# Which side chains suit the arginine-rich face of GemA?

What stands out on this surface? A lone phenylalanine, the only aromatic residue in a site crowded with arginines and lysines. It belongs to the regulatory protein GemA from Acetobacteraceae, the target here, though the sequence shown may be only one domain of it.

Target sequence: MRSAAATRPAPTASAIEARIKLLRRKVQIARRKLAMTEDDYRALLLRVTGQASSTTCGPSHLDELLREFRRLGFRDVAPRAGKGRRPPPKEAQIRMIHGVWNEISPLVANGDESALRAFVRRQTKSPATPDGISAPEFLDSVQANKVLEGLKAWRARLRKQAA

What is set against it? An 81-residue minibinder, whose first and last helices lie along one part of the site while its middle covers another.

Starting design: SEELFEFLMKFTDSENGYEGAVELLEFVENNPELREFLEEKLPDYFDLDDLRYYNEGELKDWFEENRDIIEAVLFIFYEEQ

Backbone model:
């Protein structure tokens, strides 16, 4: 490994200390998520690293310990399709609709409440609701999300025109 | 940065869902590069402008559901600095 060390500057003592603190925090997170008892943790630590305490571990010991945690089932969390696509709570969506409209209304010629209701009707027309929904408070969660996304797109167009 | 590191250590040590969410949002609001990174990497999970409309219970629920992915992205952001 001599050539790899020769091509890369040695880390500072401060950088090594920060890396150790970072790795210790990752170990603490993994212990929590695996619900590991203190006795089980100490036994694992000693078996994997030969150390009695994490305070005597160097970066290579902590990396090995994290590798062992992953073998035991600890996984780095990754975005899940579908889970990250949940709309906000409906009550929050209604608050957002009014909030985004309050940003739009002073920038448009007829920015009153009736204009918001007309937009809501237009966005929610369907065979099941041929006249659309008459006001934001009557929207279901799917309808509220559609209206909110439409208002955000309108706001985005207005922000581009002002740039 | 040292401020980002200290926040990361505090955030990952926190057990309080609502207070943790509030502290995260305040930190992100004051750190535009981090805000941009989070909104770019987690567009389906993190939108600061939307989260401002959440009440206390909604923030707590959001934080409990999303804390782990946010932690992972914070580690990535810090390590890329």
């Amino acid at each position: 490994m001599r050539s790899a060390a020769a091509t890369r500057p040695a880390p500072t003592a401060s950088a090594i200390e920060a890396r150790i603190k970072l790795l210790r925090r990752k170990v603490q997170i993994a212990r929590r998520k695996l619900a590991m008892t203190e006795d089980d943790y100490r036994a694992l630590l000693l078996r994997v690293t030969g150390q009695a305490s994490s305070t005597t571990c160097g970066p290579s010991h902590l990396d090995e310990l994290l590798r062992e945690f992953r073998r035991l089932g600890f996984r780095d969390v990754a975005p899940r399709a579908g889970k990250g696509r949940r709309p906000p709570p409906k009550e929050a969506q209604i608050r957002m609709i009014h909030g985004v409209w309050n940003e739009i209304s002073p920038l448009v010629a007829n920015g009153d409440e009736s204009a918001l209701r007309a937009f809501v009707r237009r966005q929610t027309k369907s065979p099941a609701t041929p006249d659309g929904i008459s006001a934001p408070e009557f929207l279901d969660s799917v309808q509220a999300n559609k209206v909110l996304e439409g208002l955000k797109a309108w706001r985005a167009r207005l922000r581009k025109q002002a740039a | 940065s040292e401020e980002l590191f200290e926040f990361l250590m505090k955030f990952t040590d926190s057990e309080n869902g609502y207070e943790g969410a509030v502290e995260l949002l305040e930190f992100v609001e004051n750190n535009p590069e981090l805000r941009e990174f989070l909104e770019e990497k987690l567009p389906d999970y993190f939108d600061l402008d939307d989260l401002r409309y959440y009440n206390e219970g909604e923030l707590k629920d959001w934080f409990e559901e999303n804390r782990d992915i946010i932690e992972a992205v914070l580690f990535i952001f810090y390590e890329e600095q």

The phenylalanine is the target's Phe74. Near it lie greasy Leu22 and Ile29, and further along come the pair Pro88 and Pro89, then Met96. How far can the answers below be trusted? Every structure and every effect on binding is computed, not measured in an experiment, so whether any design really binds is unknown.

## The last helix, beside Phe74 and Lys33

Is the target predicted to be bound less tightly after isoleucine 69 to glutamate, alanine 72 to leucine and phenylalanine 75 to isoleucine? In the starting design, the binder's Ile69 rests against the target's Val77, Ala78 and Pro79. Ala72 only grazes Val77, while Phe75 covers Leu22, Lys26 and Ile29.

Result: No, more tightly, according to the prediction, and this design becomes the running best. Glu69 now forms a salt bridge with the target's Lys33, and Leu72 reaches Ile29, Phe74 and Asp76. Ile75 keeps Leu22 and Lys26 but gives up Ile29. Added charge pairing and greasy contact probably help, though the three substitutions cannot be credited separately.

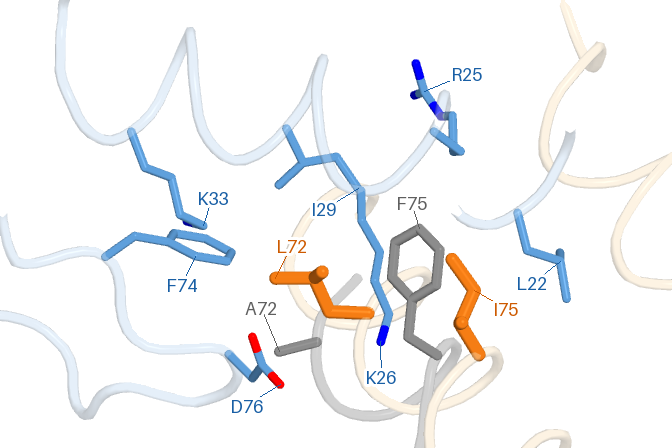
Phenylalanine 75 to isoleucine and alanine 72 to leucine, old side chains gray and new ones orange, beside the target's Leu22, Ile29 and Phe74 in blue. The close-ups each come from a single predicted structure, whose polar contacts are dashed; the discussion ignores those that don't recur across predictions.

## The middle of the binder, over Arg95, Met96 and the prolines

How would you characterise the predicted impact of lysine 41 to arginine, aspartate 44 to isoleucine and glutamate 58 to arginine on the bound state? In the running best, Lys41 just brushes the target's Val77 and Asp44 sits against Arg85. Glu58 lies on Pro89 and forms a salt bridge with Arg95, despite the like charge of Glu91 nearby.

Result: The bound state is predicted to be destabilised, and the running best stands. Arg58 loses the salt bridge and keeps only a faint touch on Pro89. Ile44 and Arg41 make light contacts at most. A positive charge at 58 probably sits poorly near Arg95, but the other substitutions may contribute.

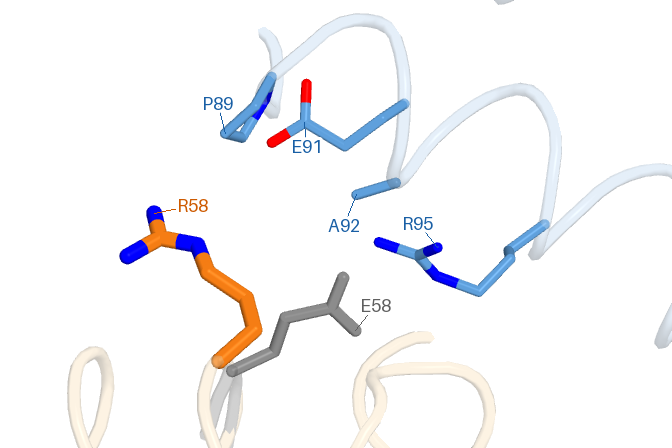
Glutamate 58 to arginine, near the target's Pro89, Glu91 and Arg95.

Quick sanity check on tyrosine 53 to glycine, tyrosine 54 to isoleucine, asparagine 66 to tyrosine and valine 73 to tryptophan: gain, loss, or wash? Tyr53 lies against the target's Arg95, Met96 and Gly99, and its backbone hydrogen-bonds to Arg95. Tyr54 covers Pro88, Pro89, Ala92 and Met96. Asn66 hydrogen-bonds to Arg80, and Val73 skims Val77.

Result: A large predicted loss, so the running best is kept. The model cannot place this binder reliably, which leaves no new contacts to read. Losing two neighbouring aromatic side chains is a plausible reason, but four substitutions came together.

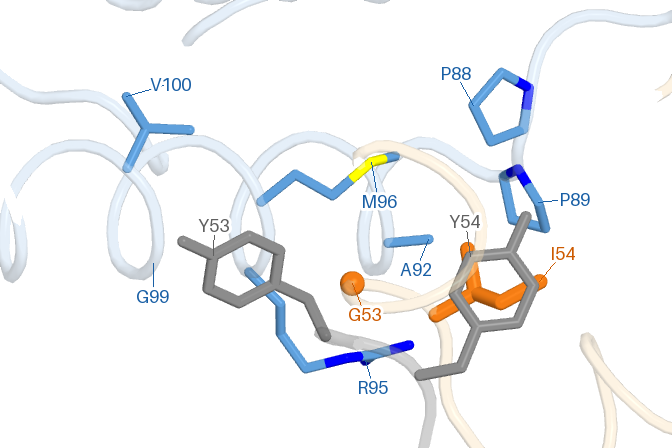
Tyrosine 54 to isoleucine and tyrosine 53 to glycine, near the target's Pro88, Pro89, Arg95 and Met96.

Is the target predicted to be bound less tightly after methionine 9 to serine, aspartate 50 to glycine, glutamate 58 to lysine and glutamate 71 to arginine? Met9 touches the target's Lys21 and Leu22. Asp50 meets Met96 and pairs with Lys152, Glu58 pairs with Arg95, and Glu71 pairs with Arg25 while leaning on Ile29.

Result: Yes, less tightly, and by a large predicted margin; the running best is unchanged. Again the binder's placement is too uncertain to describe contacts. Removing three acids from a strongly basic site, and making two of them positive, likely costs attraction, though Met9 changed as well.

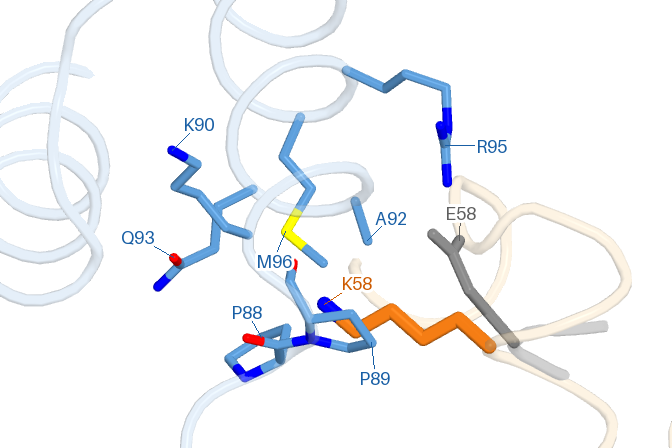
Glutamate 58 to lysine, with the variant laid onto the earlier design's pose, near the target's Pro89, Arg95 and Met96.

How would you characterise the predicted impact of methionine 9 to leucine, glutamate 58 to aspartate, asparagine 66 to glutamate and glutamate 71 to arginine on the bound state? The old residues are those of the running best: Met9 on Lys21 and Leu22, Glu58 on Pro89 and Arg95, Asn66 bonded to Arg80, and Glu71 paired with Arg25 beside Ile29.

Result: The modelled bound state is destabilised, and the running best carries on. Asp58 keeps both Pro89 and the Arg95 salt bridge, and Glu66 pairs with the target's Arg80 and Arg86. Leu9, however, loses Leu22, and Arg71 ends up close to Arg32. That clash of like charges may outweigh the new pairs.

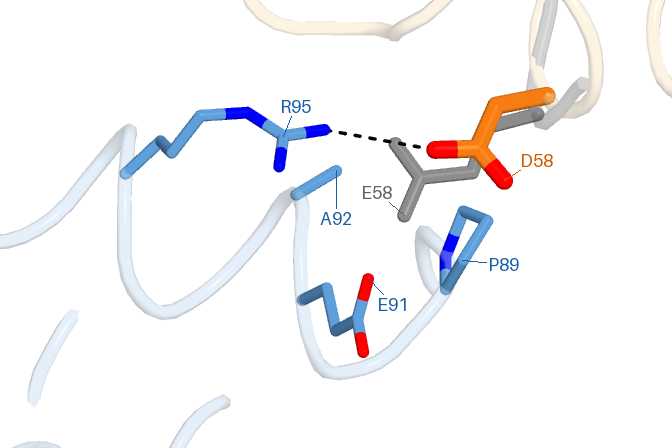
Glutamate 58 to aspartate, near the target's Pro89, Glu91 and Arg95.

Quick sanity check on aspartate 44 to glutamine, tyrosine 53 to tryptophan and glutamate 58 to tyrosine: gain, loss, or wash? Asp44 sits against the target's Arg85, Tyr53 lies over Arg95, Met96 and Gly99, and Glu58 joins Pro89 and Arg95.

Result: A predicted loss, leaving the running best in place. Trp53 keeps its backbone hydrogen bond to Arg95 and its contact with Met96 and Gly99, but no longer lies against the Arg95 side chain. Tyr58 still covers Pro89 without the salt bridge, and Gln44 makes only light contacts. Giving up two acids among basic residues is a likely cost.

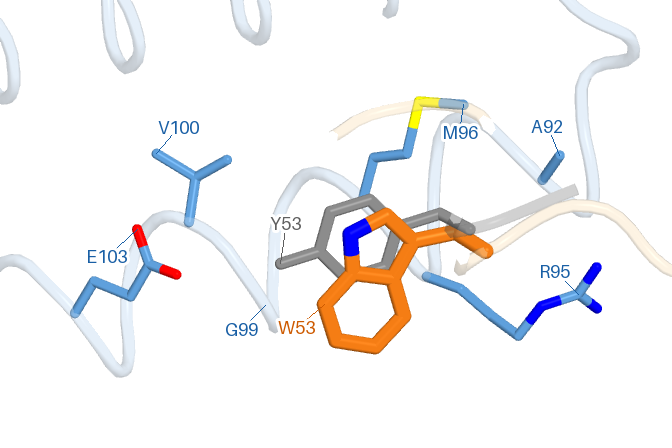
Tyrosine 53 to tryptophan, near the target's Arg95, Met96 and Gly99.

Is the target predicted to be bound less tightly after tyrosine 54 to arginine, glutamate 65 to aspartate and isoleucine 75 to asparagine? Tyr54 covers the target's Pro88, Pro89, Ala92 and Met96. Glu65 pairs with Arg86, and Ile75 rests on Leu22 and Lys26.

Result: Yes, much less tightly in the prediction, so the running best remains. Arg54 holds on to Pro88 alone, Asp65 loses its salt bridge, and Asn75 only skims Leu22. A new pair between Asp13 and Lys21 does not make up for this. Polar side chains probably suit these greasy patches badly, though the design doesn't show which substitution matters most.

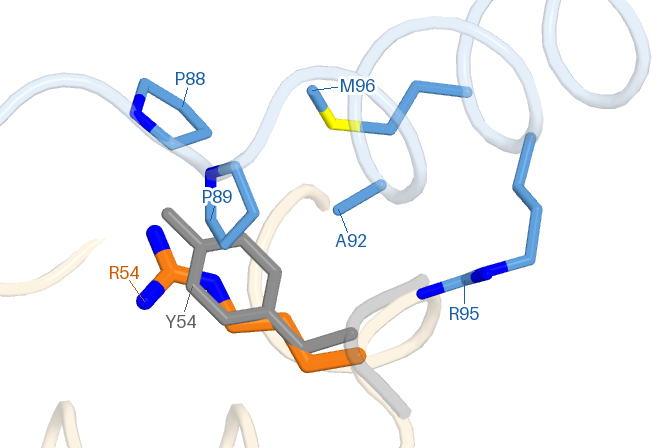
Tyrosine 54 to arginine, near the target's Pro88, Pro89, Ala92 and Met96.

How would you characterise the predicted impact of lysine 41 to isoleucine, tyrosine 45 to tryptophan and glutamate 58 to alanine on the bound state? Lys41 and Tyr45 have only slight contact, with the target's Val77 and Arg80 respectively. Glu58 has Pro89 and the Arg95 salt bridge.

Result: The bound state is expected to be destabilised, and the running best holds. Ile41 now rests on Val77 and Trp45 on Pro88, while Ala58 keeps Pro89 but cannot pair with Arg95. The lost charge pair may cost more than the new greasy contacts return.

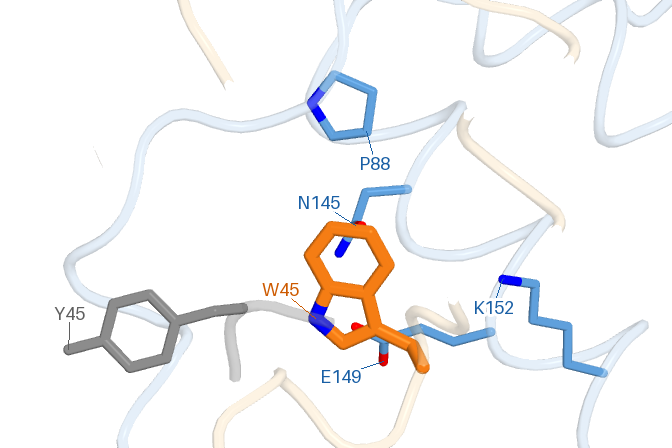
Tyrosine 45 to tryptophan, with the old binder laid onto the new pose, near the target's Pro88, Asn145 and Lys152.

## The first and last helices, around Ala18, Leu22 and Arg25

Quick sanity check on phenylalanine 5 to isoleucine, tyrosine 45 to phenylalanine, glutamate 65 to arginine and glutamate 71 to methionine: gain, loss, or wash? Phe5 touches the target's Ala18 and Leu22, and Tyr45 grazes Arg80. Glu65 pairs with Arg86; Glu71 pairs with Arg25 and leans on Ile29.

Result: A predicted gain, and this design becomes the running best. Met71 lies against both Arg25 and Ile29, Ile5 keeps Ala18, and Asp13 pairs with Lys21. Phe45 has no lasting contact, and Arg65 only skims Arg86. Since two salt bridges disappear, the contacts alone don't explain the improvement.

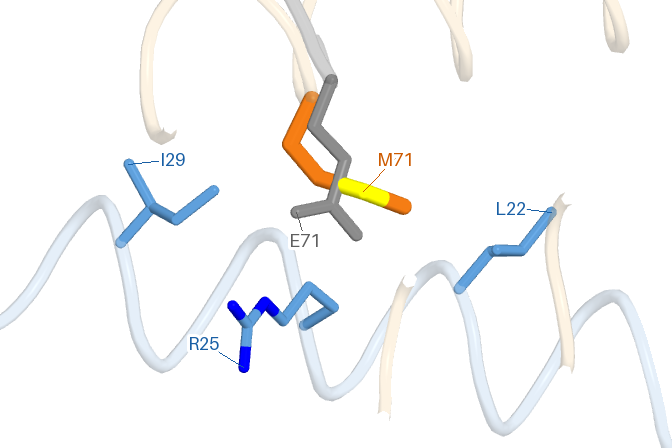
Glutamate 71 to methionine, near the target's Leu22, Arg25 and Ile29.

Is the target predicted to be bound less tightly after isoleucine 5 to leucine, threonine 12 to arginine, asparagine 55 to serine and isoleucine 75 to threonine? Ile5 rests on the target's Ala18. Thr12 lies against Lys21, its backbone hydrogen-bonded to Arg25. Asn55 grazes Arg95, and Ile75 covers Leu22 and Lys26.

Result: Yes, less tightly, the model predicts, and the running best stays. Leu5 and Ser55 keep their predecessors' contacts, but Thr75 has only a weak hold on Leu22 and Lys26. Arg12 crowds a positive charge against Lys21, and Asp13 loses its salt bridge there. That repulsion is a plausible part of the loss.

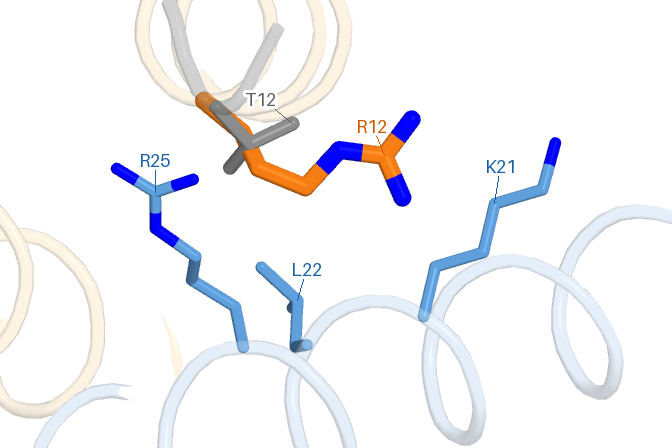
Threonine 12 to arginine, near the target's Lys21, Leu22 and Arg25.

## Tyr53 and the length of the last helix

How would you characterise the predicted impact of threonine 12 to alanine, tyrosine 53 to phenylalanine, aspartate 68 to proline and leucine 72 to isoleucine on the bound state? Thr12 and Tyr53 hold the target's Lys21 and the Arg95 to Gly99 stretch. Asp68 touches Ile29 and pairs with Arg32, and Leu72 meets Ile29, Phe74 and Asp76.

Result: The bound state is destabilised in the prediction, and the running best is retained. Phe53 and Ile72 keep their contacts, while Ala12 loses Lys21. Pro68 keeps Ile29 but not the salt bridge with Arg32. Proline also tends to disturb a helix, so it is a reasonable suspect, not a proven one.

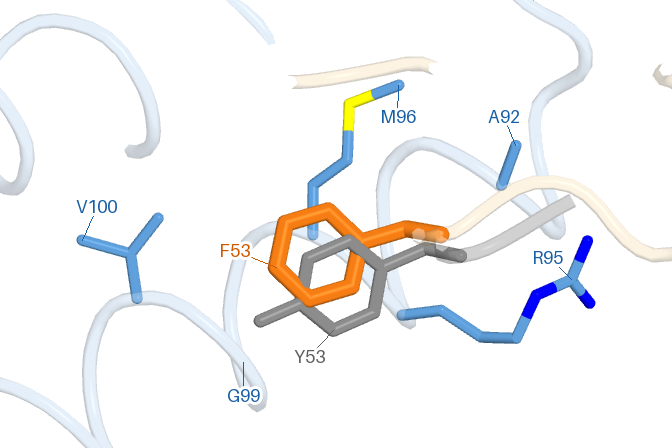
Tyrosine 53 to phenylalanine, near the target's Arg95, Met96 and Gly99.

Quick sanity check on isoleucine 5 to tryptophan, aspartate 47 to glutamine and asparagine 55 to glutamine: gain, loss, or wash? Ile5 rests on the target's Ala18, Asp47 has no lasting contact, and Asn55 grazes Arg95.

Result: A predicted loss, with the running best unchanged. Trp5 still rests on Ala18, Gln47 remains without a partner, and Gln55 gains a fuller contact with Arg95. These contacts do not explain the decline.

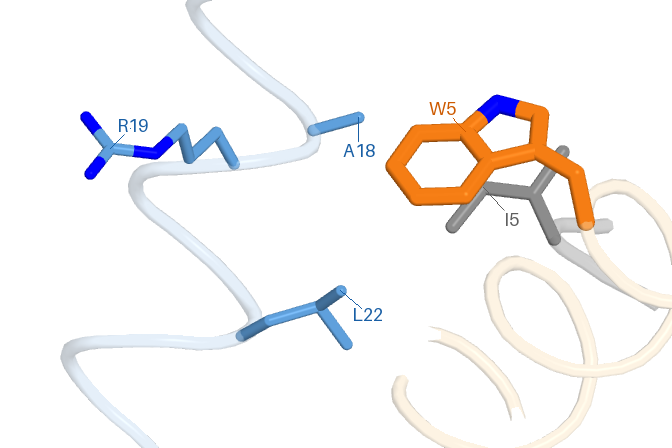
Isoleucine 5 to tryptophan, near the target's Ala18, Arg19 and Leu22.

Is the target predicted to be bound less tightly after tyrosine 54 to phenylalanine, aspartate 68 to glutamate, glutamate 69 to aspartate and isoleucine 75 to alanine? Tyr54 covers the target's prolines, Ala92 and Met96. Asp68 pairs with Arg32, Glu69 pairs with Lys33, and Ile75 rests on Leu22 and Lys26.

Result: Yes, less tightly by prediction, so the running best persists. Phe54, Glu68 and Asp69 all keep their contacts. Ala75 retains just a faint touch on Lys26, and Met9 also loses Leu22. The smaller side chain at 75 probably leaves Leu22 less well covered.

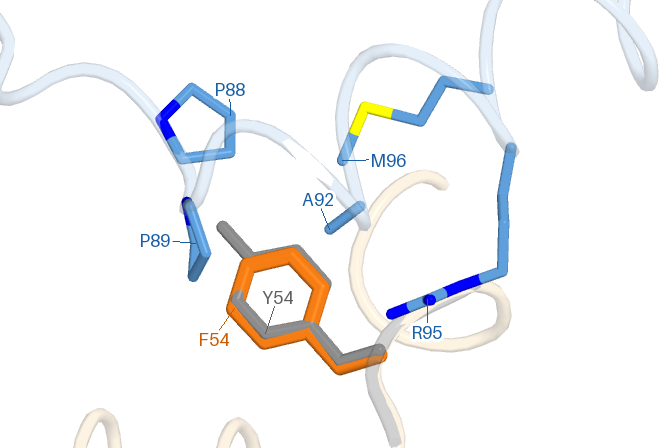
Tyrosine 54 to phenylalanine, near the target's Pro88, Pro89, Ala92 and Met96.

How would you characterise the predicted impact of aspartate 13 to glutamate, asparagine 55 to serine, aspartate 68 to asparagine and isoleucine 75 to phenylalanine on the bound state? Asp13 pairs with the target's Lys21, Asn55 grazes Arg95, Asp68 pairs with Arg32 beside Ile29, and Ile75 covers Leu22 and Lys26.

Result: The computed bound state is destabilised, and the running best survives. Glu13 and Phe75 keep their partners, and Ser55 still grazes Arg95. Asn68 stays on Ile29 but, being neutral, cannot form a salt bridge with Arg32, which may account for some of the loss.

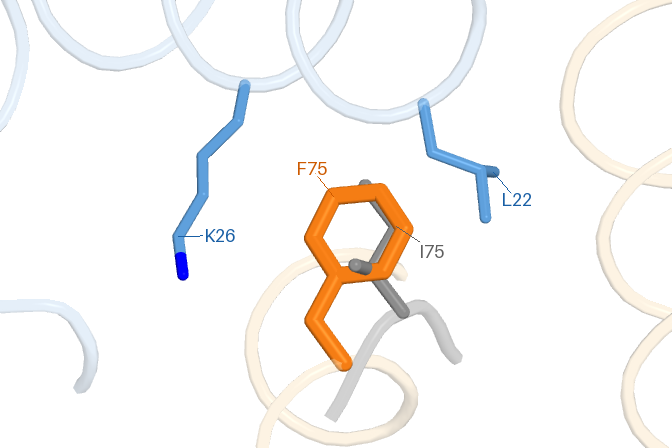
Isoleucine 75 to phenylalanine, near the target's Leu22 and Lys26.

Quick sanity check on proline 43 to valine, tyrosine 53 to phenylalanine, arginine 65 to glutamine and arginine 67 to glutamate: gain, loss, or wash? Pro43 sits on the target's Arg80, Tyr53 spans Arg95, Met96 and Gly99, Arg65 skims Arg86, and Arg67 lies near like-charged Arg25.

Result: A wash, as far as the prediction can tell, so the running best is not replaced. Glu67 now pairs with Arg25, but Val43 has a looser hold on Arg80. Phe53 keeps Met96, Gly99 and its backbone bond while losing its contact with the Arg95 side chain. Gains and losses may simply cancel.

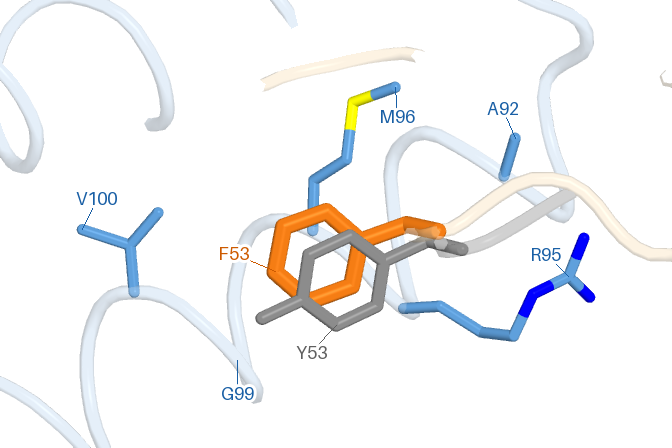
Tyrosine 53 to phenylalanine, near the target's Arg95, Met96 and Gly99.

Which design is best overall? It is the one that brought in Ile5, Phe45, Arg65 and Met71 on top of Glu69, Leu72 and Ile75. It is predicted to bind far better than the starting design.

Final design: SEELIEFLMKFTDSENGYEGAVELLEFVENNPELREFLEEKLPDFFDLDDLRYYNEGELKDWFERNRDEIMLVLIIFYEEQ

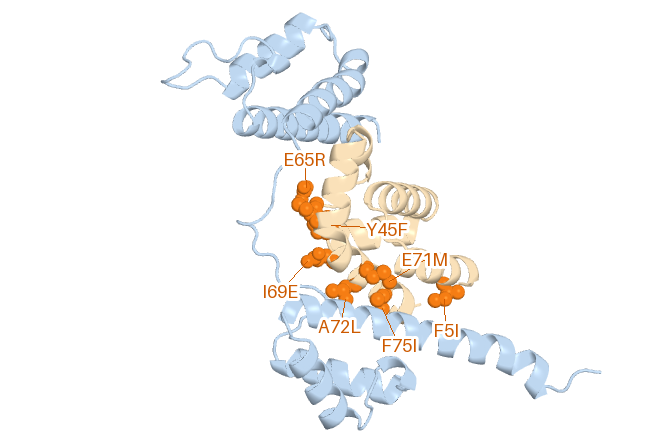
The whole final complex, target pale blue and binder pale orange, with the side chains that differ from the start as orange spheres.

## What this target wants from a binder

Which positions carry the interface? In the middle, the predictions favor tyrosine at 54 over the prolines and Met96, and an aromatic at 53. Phenylalanine at 53 appears once in a design predicted to be weaker and once in an equal one, so the tyrosine hydroxyl may matter little there. Glutamate at 58 is worth keeping: arginine, lysine, aspartate, tyrosine and alanine all appear there only in designs predicted to be weaker, though never alone.

What does the last helix need? The predictions favor acids at 68 and 69, facing Arg32 and Lys33, and greasy side chains at 72 and 75, near Phe74 and Leu22. Isoleucine at 75 looks like a good size, since alanine, threonine, asparagine and phenylalanine all accompany predicted losses. At 71, methionine came with a predicted gain and arginine only with losses.

What should be avoided? Mainly new positive charges close to the target's basic residues, as at 12, 58 and 71, and polar side chains over its greasy patches. Neither is absolute: the best design carries Arg65 and Arg67, and gave up two acids on the way. Because substitutions always came in groups, each lesson is a lead to test singly, not a settled rule.